Substitutions in a nanobody against a DUF3253 domain-containing protein

The target is a DUF3253 domain-containing protein: MSCVSDEQVRACILVMCAERGTEKSVCPSECARRLAEGHHDAWRGLMAVVREQGAQLAHDGRIHVLQKNQRVDPRTARGPIRYRIARAEQQQQQQQHQHQQQQ

The starting nanobody, numbered sequentially rather than by an antibody scheme: QVQLVETGGGLVQPGGSLRLSCTASGFTLSNYDMTWYRQAPGKQRELVAVILSKGGATNYTDSVRGRFTISRDNTKNMVYLQMNSLKPEDTAVYYCNVIPGDSWGQGTQVTVSS

Predicted complex (target, then binder):
Amino acid sequence: MSCVSDEQVRACILVMCAERGTEKSVCPSECARRLAEGHHDAWRGLMAVVREQGAQLAHDGRIHVLQKNQRVDPRTARGPIRYRIARAEQQQQQQQHQHQQQQ
Amino acid sequence: QVQLVETGGGLVQPGGSLRLSCTASGFTLSNYDMTWYRQAPGKQRELVAVILSKGGATNYTDSVRGRFTISRDNTKNMVYLQMNSLKPEDTAVYYCNVIPGDSWGQGTQVTVSS
């Protein structure tokens, strides 16, 4: 693996969250370990960028950040967190129920 | 009116290559993170690859890493999956979608058989 860019970190988080599905979650260290592939101690050095990019994905509505299975704000959360893919079904159901001249 | 259409599937020998295409009507694909999924007979649909809307970064599941390449052409409103070094276990119906998204097209059948 060459240089790990912010975009590569985000893509990894998304793929892992999508693999895990809407009912389960992924911890940041799992993402860091996948990104570090083949470099046995390097994953710890990736934890900060993983958490930073996870927070950005949550801000953008792609994933939810969780603590104790409850959605939290990643900017204020302290302690262990997890990531879960945001559900498109809620957006789709909302659109189906209010499919008119909504702006 | 929003539709995702997958094409490019077919029958190929092990070690061969195929290129799948995904087109959409009714929305602009460049605004969305896009994925390819596949579903083999008797199995659950599984994620294959993702490409981000910003920056174009990609990622893959372990089973296809190094063999498949997801790409997009925003001028044609298309997403592609280049599949090289195909194996019998890649046999599946392949689907594209947005993230997050749960509307599915018909998919395109890929069969890898000697």

Every structure and change in binding described here is predicted, not measured.

Q: The first trial changes binder Asn59 to Ile. This CDR2 asparagine rests against the target's helical Ala11, Cys12 and Val15. Does the variant gain or lose affinity?

A: It loses predicted affinity, so the starting sequence remains the working design. No reliable bound arrangement emerges, but a branched, nonpolar side chain may fit here less well than an amide.

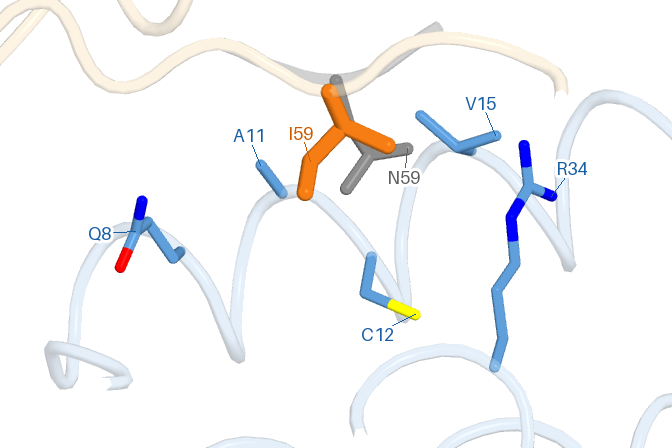
Asn59 to Ile, with the old side chain gray, the new one orange, and target residues including Ala11, Cys12 and Val15 blue. In every panel, a dashed line is a polar contact in that particular model; a bond that most other predictions lack is treated as absent in the text.

Q: Binder Gly55, in CDR2, only grazes target Glu7. Does Gly55 to Leu improve recognition of the target?

A: No, predicted recognition is unaffected, and glycine stays. The new leucine meets target Glu7 while binder Leu52 loses touch with it, so one contact may simply replace another.

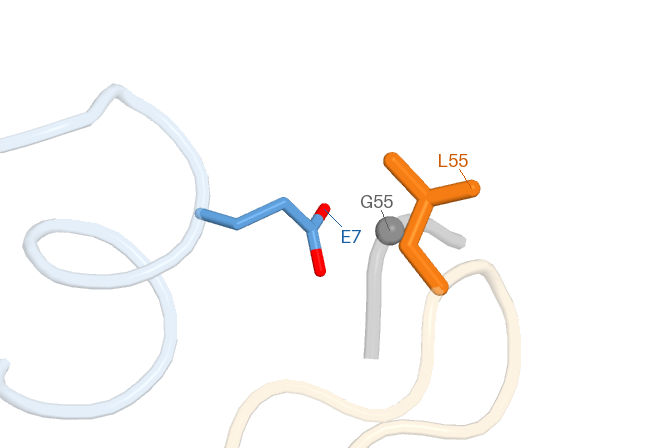
Gly55 to Leu, beside target Glu7.

Q: Binder Val50, in CDR2, lies against target Val15. Could Val50 to Leu give a tighter hold?

A: Yes, a far tighter hold is predicted, and Leu50 enters the working design. It reaches target Ala11 and Leu14 as well as Val15, and binder Thr61 gains a hydrogen bond to target Glu19. In the present sequence, the longer side chain seems to cover this hydrophobic helix face better.

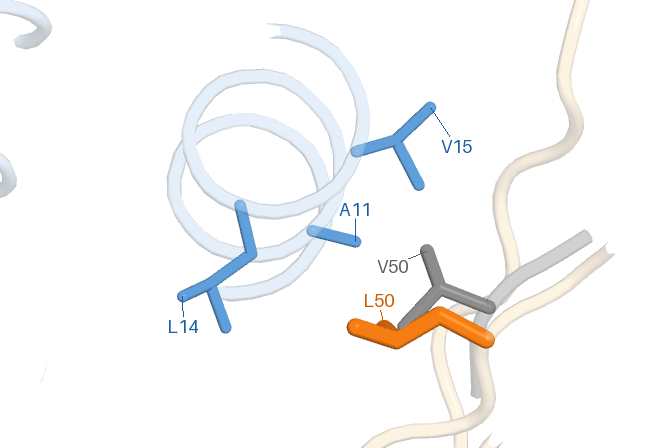
Val50 to Leu, with target Ala11, Leu14 and Val15.

Q: Binder Leu52, in CDR2, touches target Glu7 and Ala11. Is it true, as my colleague thinks, that Leu52 to Trp weakens binding?

A: Yes, predicted binding is far poorer, and leucine stays. The variant cannot be placed on the target with confidence. The indole ring is probably too bulky to lie against the helix here.

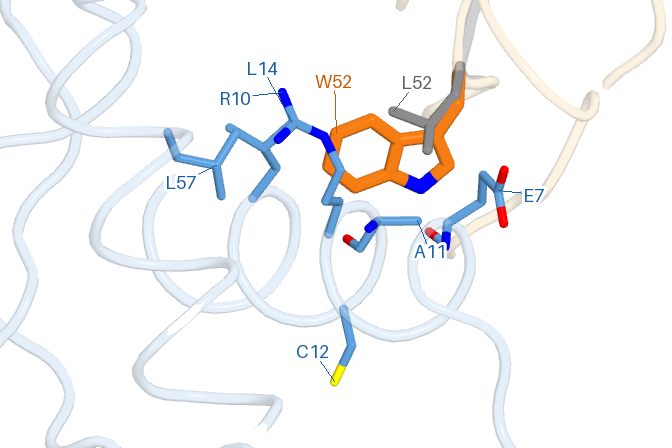
Leu52 to Trp, overlaid on the earlier pose, near target Glu7, Arg10, Ala11 and Leu14.

Q: Leu52 to Lys puts a positive charge in place of that same binder leucine, beside target Glu7 and Ala11. Is affinity gained or lost?

A: Much of the predicted affinity is lost, and Leu52 is retained. Again there is no dependable pose. Together, the two substitutions suggest a preference for a moderately sized hydrophobic side chain, despite the nearby glutamate.

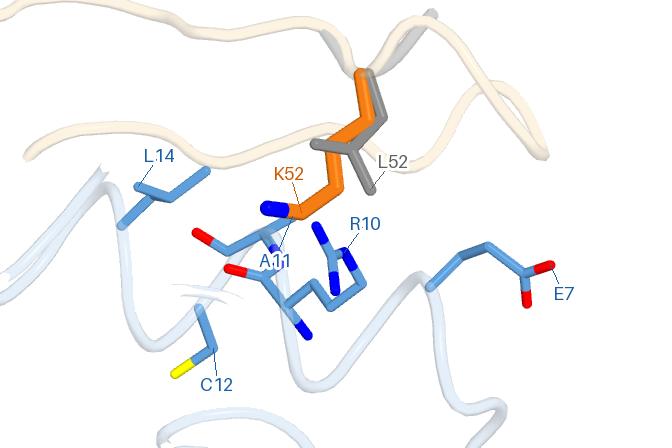
Leu52 to Lys, overlaid on the earlier pose, near target Glu7, Arg10, Ala11 and Leu14.

Q: Binder Ala57, in CDR2, sits against target Glu7 and Gln8. Does Ala57 to Lys confer better recognition?

A: No, predicted recognition worsens sharply, so alanine remains. No trustworthy complex is available to inspect, but a long side chain may crowd the helix more than any attraction to target Glu7 can repay.

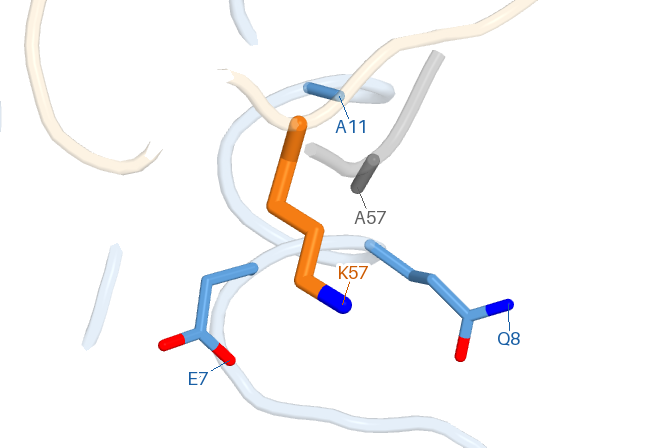
Ala57 to Lys, with target Glu7, Gln8 and Ala11.

Q: Binder Val98, in CDR3, makes no lasting contact with the target. Could Val98 to Ala tighten the hold?

A: Yes, the modelled hold is tighter, and Ala98 joins Leu50 in the working design. Alanine makes no lasting contact either. Elsewhere, binder Asn31 gains a backbone hydrogen bond to target Arg62, and binder Asp33 settles against target Leu14 and Arg62, while contacts with target Gln8 and Cys12 lapse. The effect seems indirect, perhaps a change in how the loops sit.

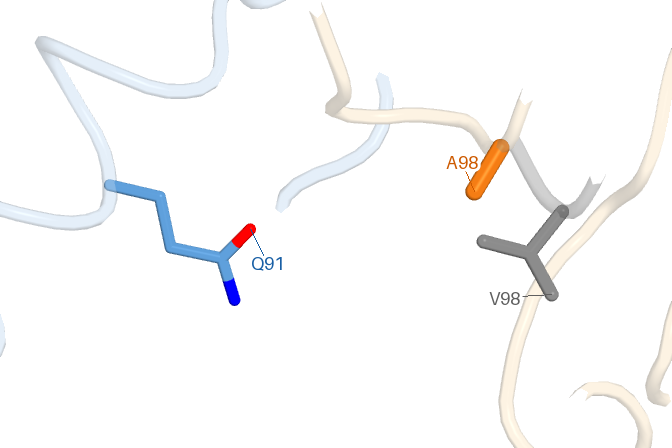
Val98 to Ala, with target Gln91.

Q: Binder Ile99, in CDR3, nestles against target Leu14, Arg62 and Ile85. My colleague expects the Ile99 to Tyr variant to bind more poorly. Do you agree?

A: No, computed binding is comparable, and isoleucine stays. The pose shifts, and tyrosine keeps only target Arg62. The contacts just gained by binder Asn31 and Asp33 disappear, while others form with target Gln8 and Glu19, so gains and losses may roughly cancel.

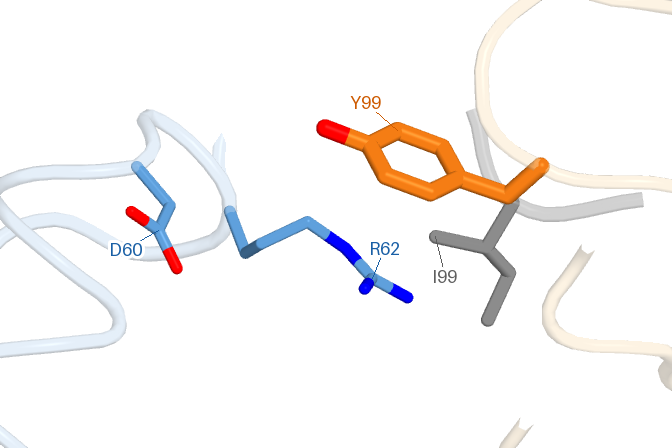
Ile99 to Tyr, with the earlier binder overlaid on the new pose, near target Asp60 and Arg62.

Q: Binder Asn59 now touches target Ala11 and Val15. Does Asn59 to Tyr gain or lose affinity compared with the working design?

A: It loses predicted affinity and is set aside. Tyrosine keeps target Val15 and hydrogen bonds to target Arg34, but leaves Ala11, and the binder's framework Leu47 parts from target Ala18 and Glu19. The new bond apparently cannot make up for the packing that the larger ring disturbs.

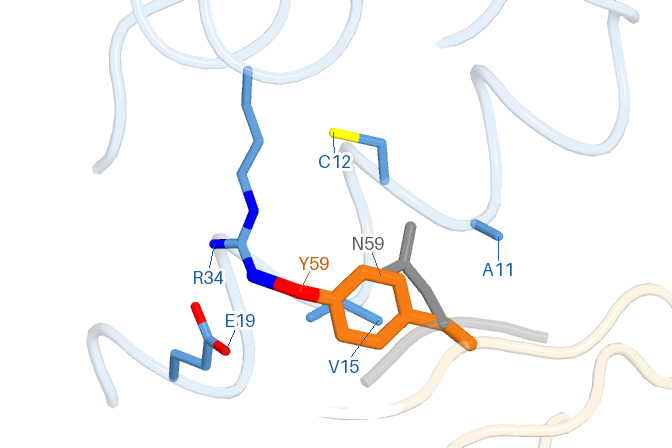
Asn59 to Tyr, with target Ala11, Val15, Glu19 and Arg34.

Q: Binder Asn31, in CDR1, has a backbone hydrogen bond to target Arg62. Does Asn31 to Ser improve recognition?

A: No, recognition is predicted to be much the same, and asparagine stays. Serine makes the same bond, presumably because the main chain supplies it.

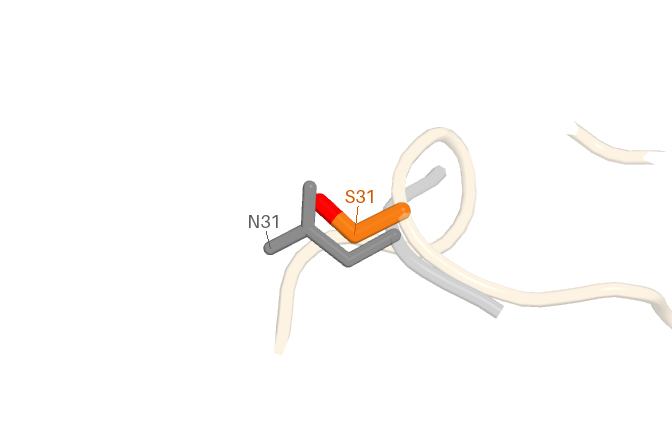
Asn31 to Ser, with no target residue near enough to draw.

Q: Binder Leu50 contacts target Ala11, Leu14 and Val15. Could Leu50 to Val, restoring the original residue, give a tighter hold?

A: Yes, the predicted hold tightens, and the working design now carries Val50 with Ala98. Valine touches target Leu14 and Val15 but gives up Ala11, so the contacts do not explain the gain. Leucine is favored alongside binder Val98 and valine alongside Ala98, which suggests that the best size at one position depends on the other.

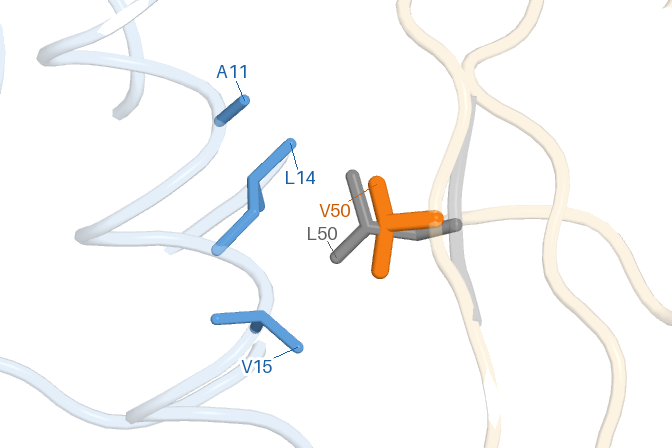
Leu50 to Val, with target Ala11, Leu14 and Val15.

Q: Binder Asp102, in CDR3, leans on target Ala88. Is my colleague right to suspect that Asp102 to Ile weakens binding?

A: No, modelled binding is comparable, and aspartate remains. Isoleucine finds no consistent partner on the target, so the original contact probably contributes little.

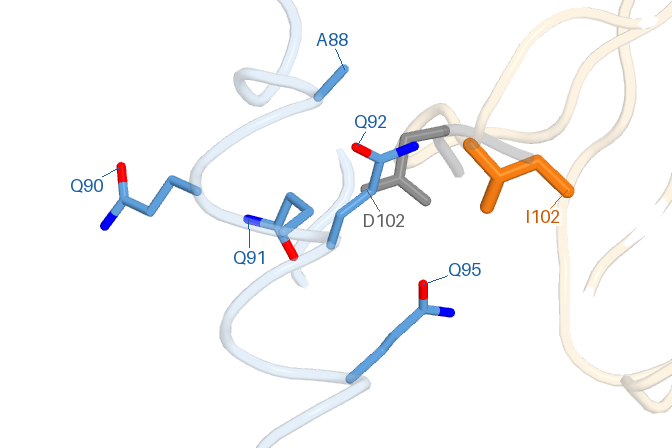
Asp102 to Ile, with target Ala88 and nearby glutamines including Gln91.

Q: Binder Asp33, in CDR1, lies against target Leu14 and Arg62 and forms a salt bridge with that arginine. Does Asp33 to Thr gain or lose affinity?

A: It loses a great deal of predicted affinity, and aspartate is kept. The variant has no well-defined placement on the target. Neutral threonine cannot form the salt bridge, which suggests that this charge pair anchors the interface.

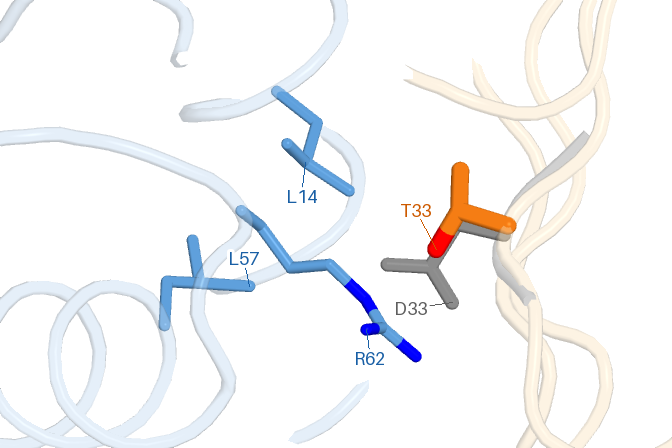
Asp33 to Thr, overlaid on the earlier pose, near target Leu14, Leu57 and Arg62.

Q: Asn31 to Gly removes the side chain from the binder residue whose backbone bonds to target Arg62. Does it confer improved recognition?

A: No, computed recognition is unaffected, and Asn31 stays. The bond survives, although binder Thr61 loses its packing against target Glu19. As with serine, the side chain seems to matter little.

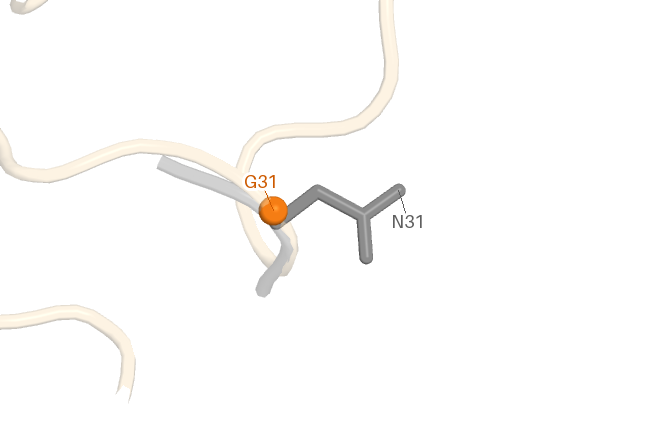
Asn31 to Gly, with no target residue close enough to show.

Q: Binder Pro100, in CDR3, rests on Ala86 in a target loop. Could Pro100 to Leu strengthen the hold?

A: No, a far looser hold is predicted, so proline remains. Leucine meets target Ile85 and Ala88 instead, while binder Asn31 loses its bond to target Arg62, and binder Asp33 and Leu47 lose target Leu14 and Glu19, respectively. Proline's rigid ring may keep CDR3 in a shape that supports those other contacts.

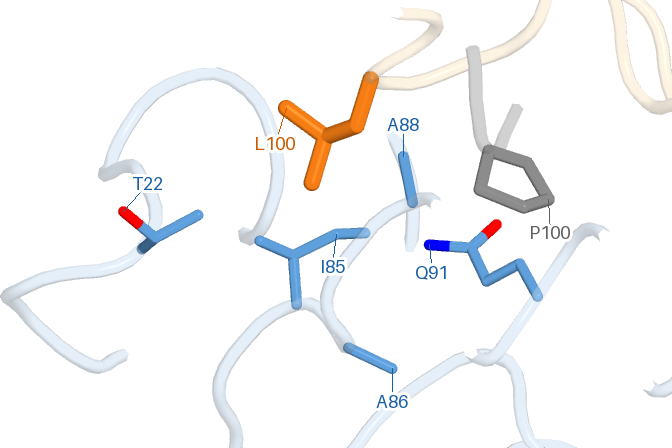
Pro100 to Leu, with the earlier binder overlaid on the new pose, near target Ile85, Ala86 and Ala88.

Q: Binder Lys54, in CDR2, forms a salt bridge with target Asp60. My colleague thinks Lys54 to Arg impairs binding. What is your opinion?

A: Binding is predicted to be comparable, and lysine stays. Arginine forms the same bridge, though binder Thr61 loses its packing against target Glu19. Either positive side chain appears to serve.

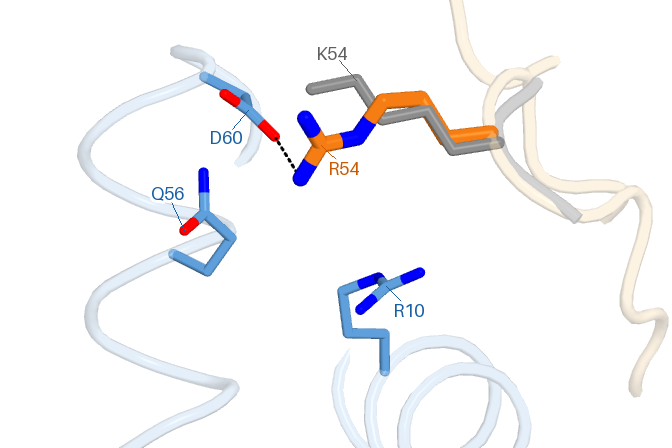
Lys54 to Arg, with target Arg10, Gln56 and Asp60.

Q: Binder Ala57 now touches target Glu7 and makes a backbone hydrogen bond to it. Does Ala57 to Tyr gain or lose affinity?

A: Predicted affinity falls steeply, and alanine is retained. Tyrosine lies against target Glu7 and Gln8, but the backbone bond is gone, as is the hydrogen bond from binder Thr61 to target Glu19. Since lysine also fares badly here, a small residue probably lets the backbone approach the helix.

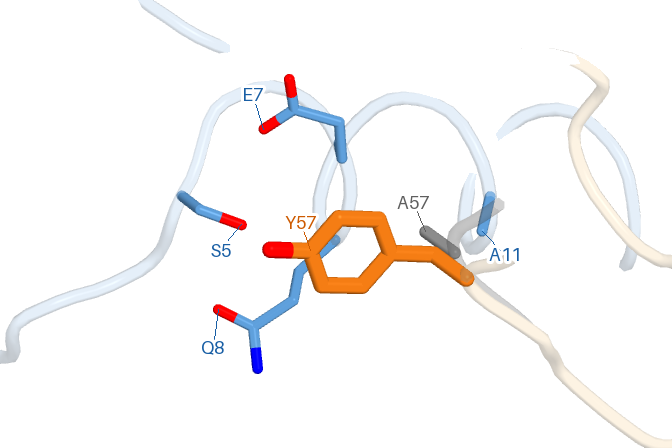
Ala57 to Tyr, with target Ser5, Glu7, Gln8 and Ala11.

The best design overall differs from the start only by Val98 to Ala, yet is predicted to bind far better: QVQLVETGGGLVQPGGSLRLSCTASGFTLSNYDMTWYRQAPGKQRELVAVILSKGGATNYTDSVRGRFTISRDNTKNMVYLQMNSLKPEDTAVYYCNAIPGDSWGQGTQVTVSS

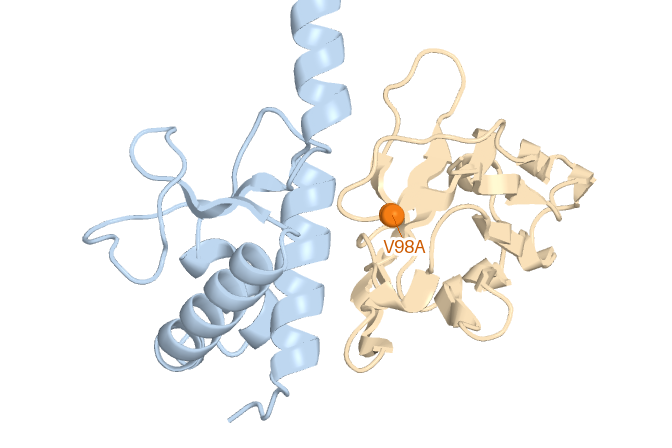
The final complex, with the target pale blue, the binder pale orange and the Val98 to Ala side chain as orange spheres.

Against this target, the predictions favor moderately sized hydrophobic side chains along the helix bearing Ala11, Leu14, Val15 and Ala18. Binder Leu47, Val50, Leu52 and Ile99 supply them, with a compact polar Asn59 and a small Ala57 alongside. They also favor complementary charges at the target's Arg62 and Asp60: aspartate at binder position 33, and lysine or arginine at 54. In the framework, binder Thr61 hydrogen bonds to target Glu19 and binder Asp62 pairs with target Arg34, though neither they nor Leu47 are substituted in any trial.

In the binder's CDR3, the predictions favor proline at 100 and alanine at 98, the latter best paired with valine at 50. Binder positions 31, 55, 99 and 102 tolerate the substitutions tried, without gain. The binder changes to avoid, on these predictions, are bulk or charge at 52, large side chains at 57, isoleucine or tyrosine at 59, and loss of either the charge at 33 or the proline at 100.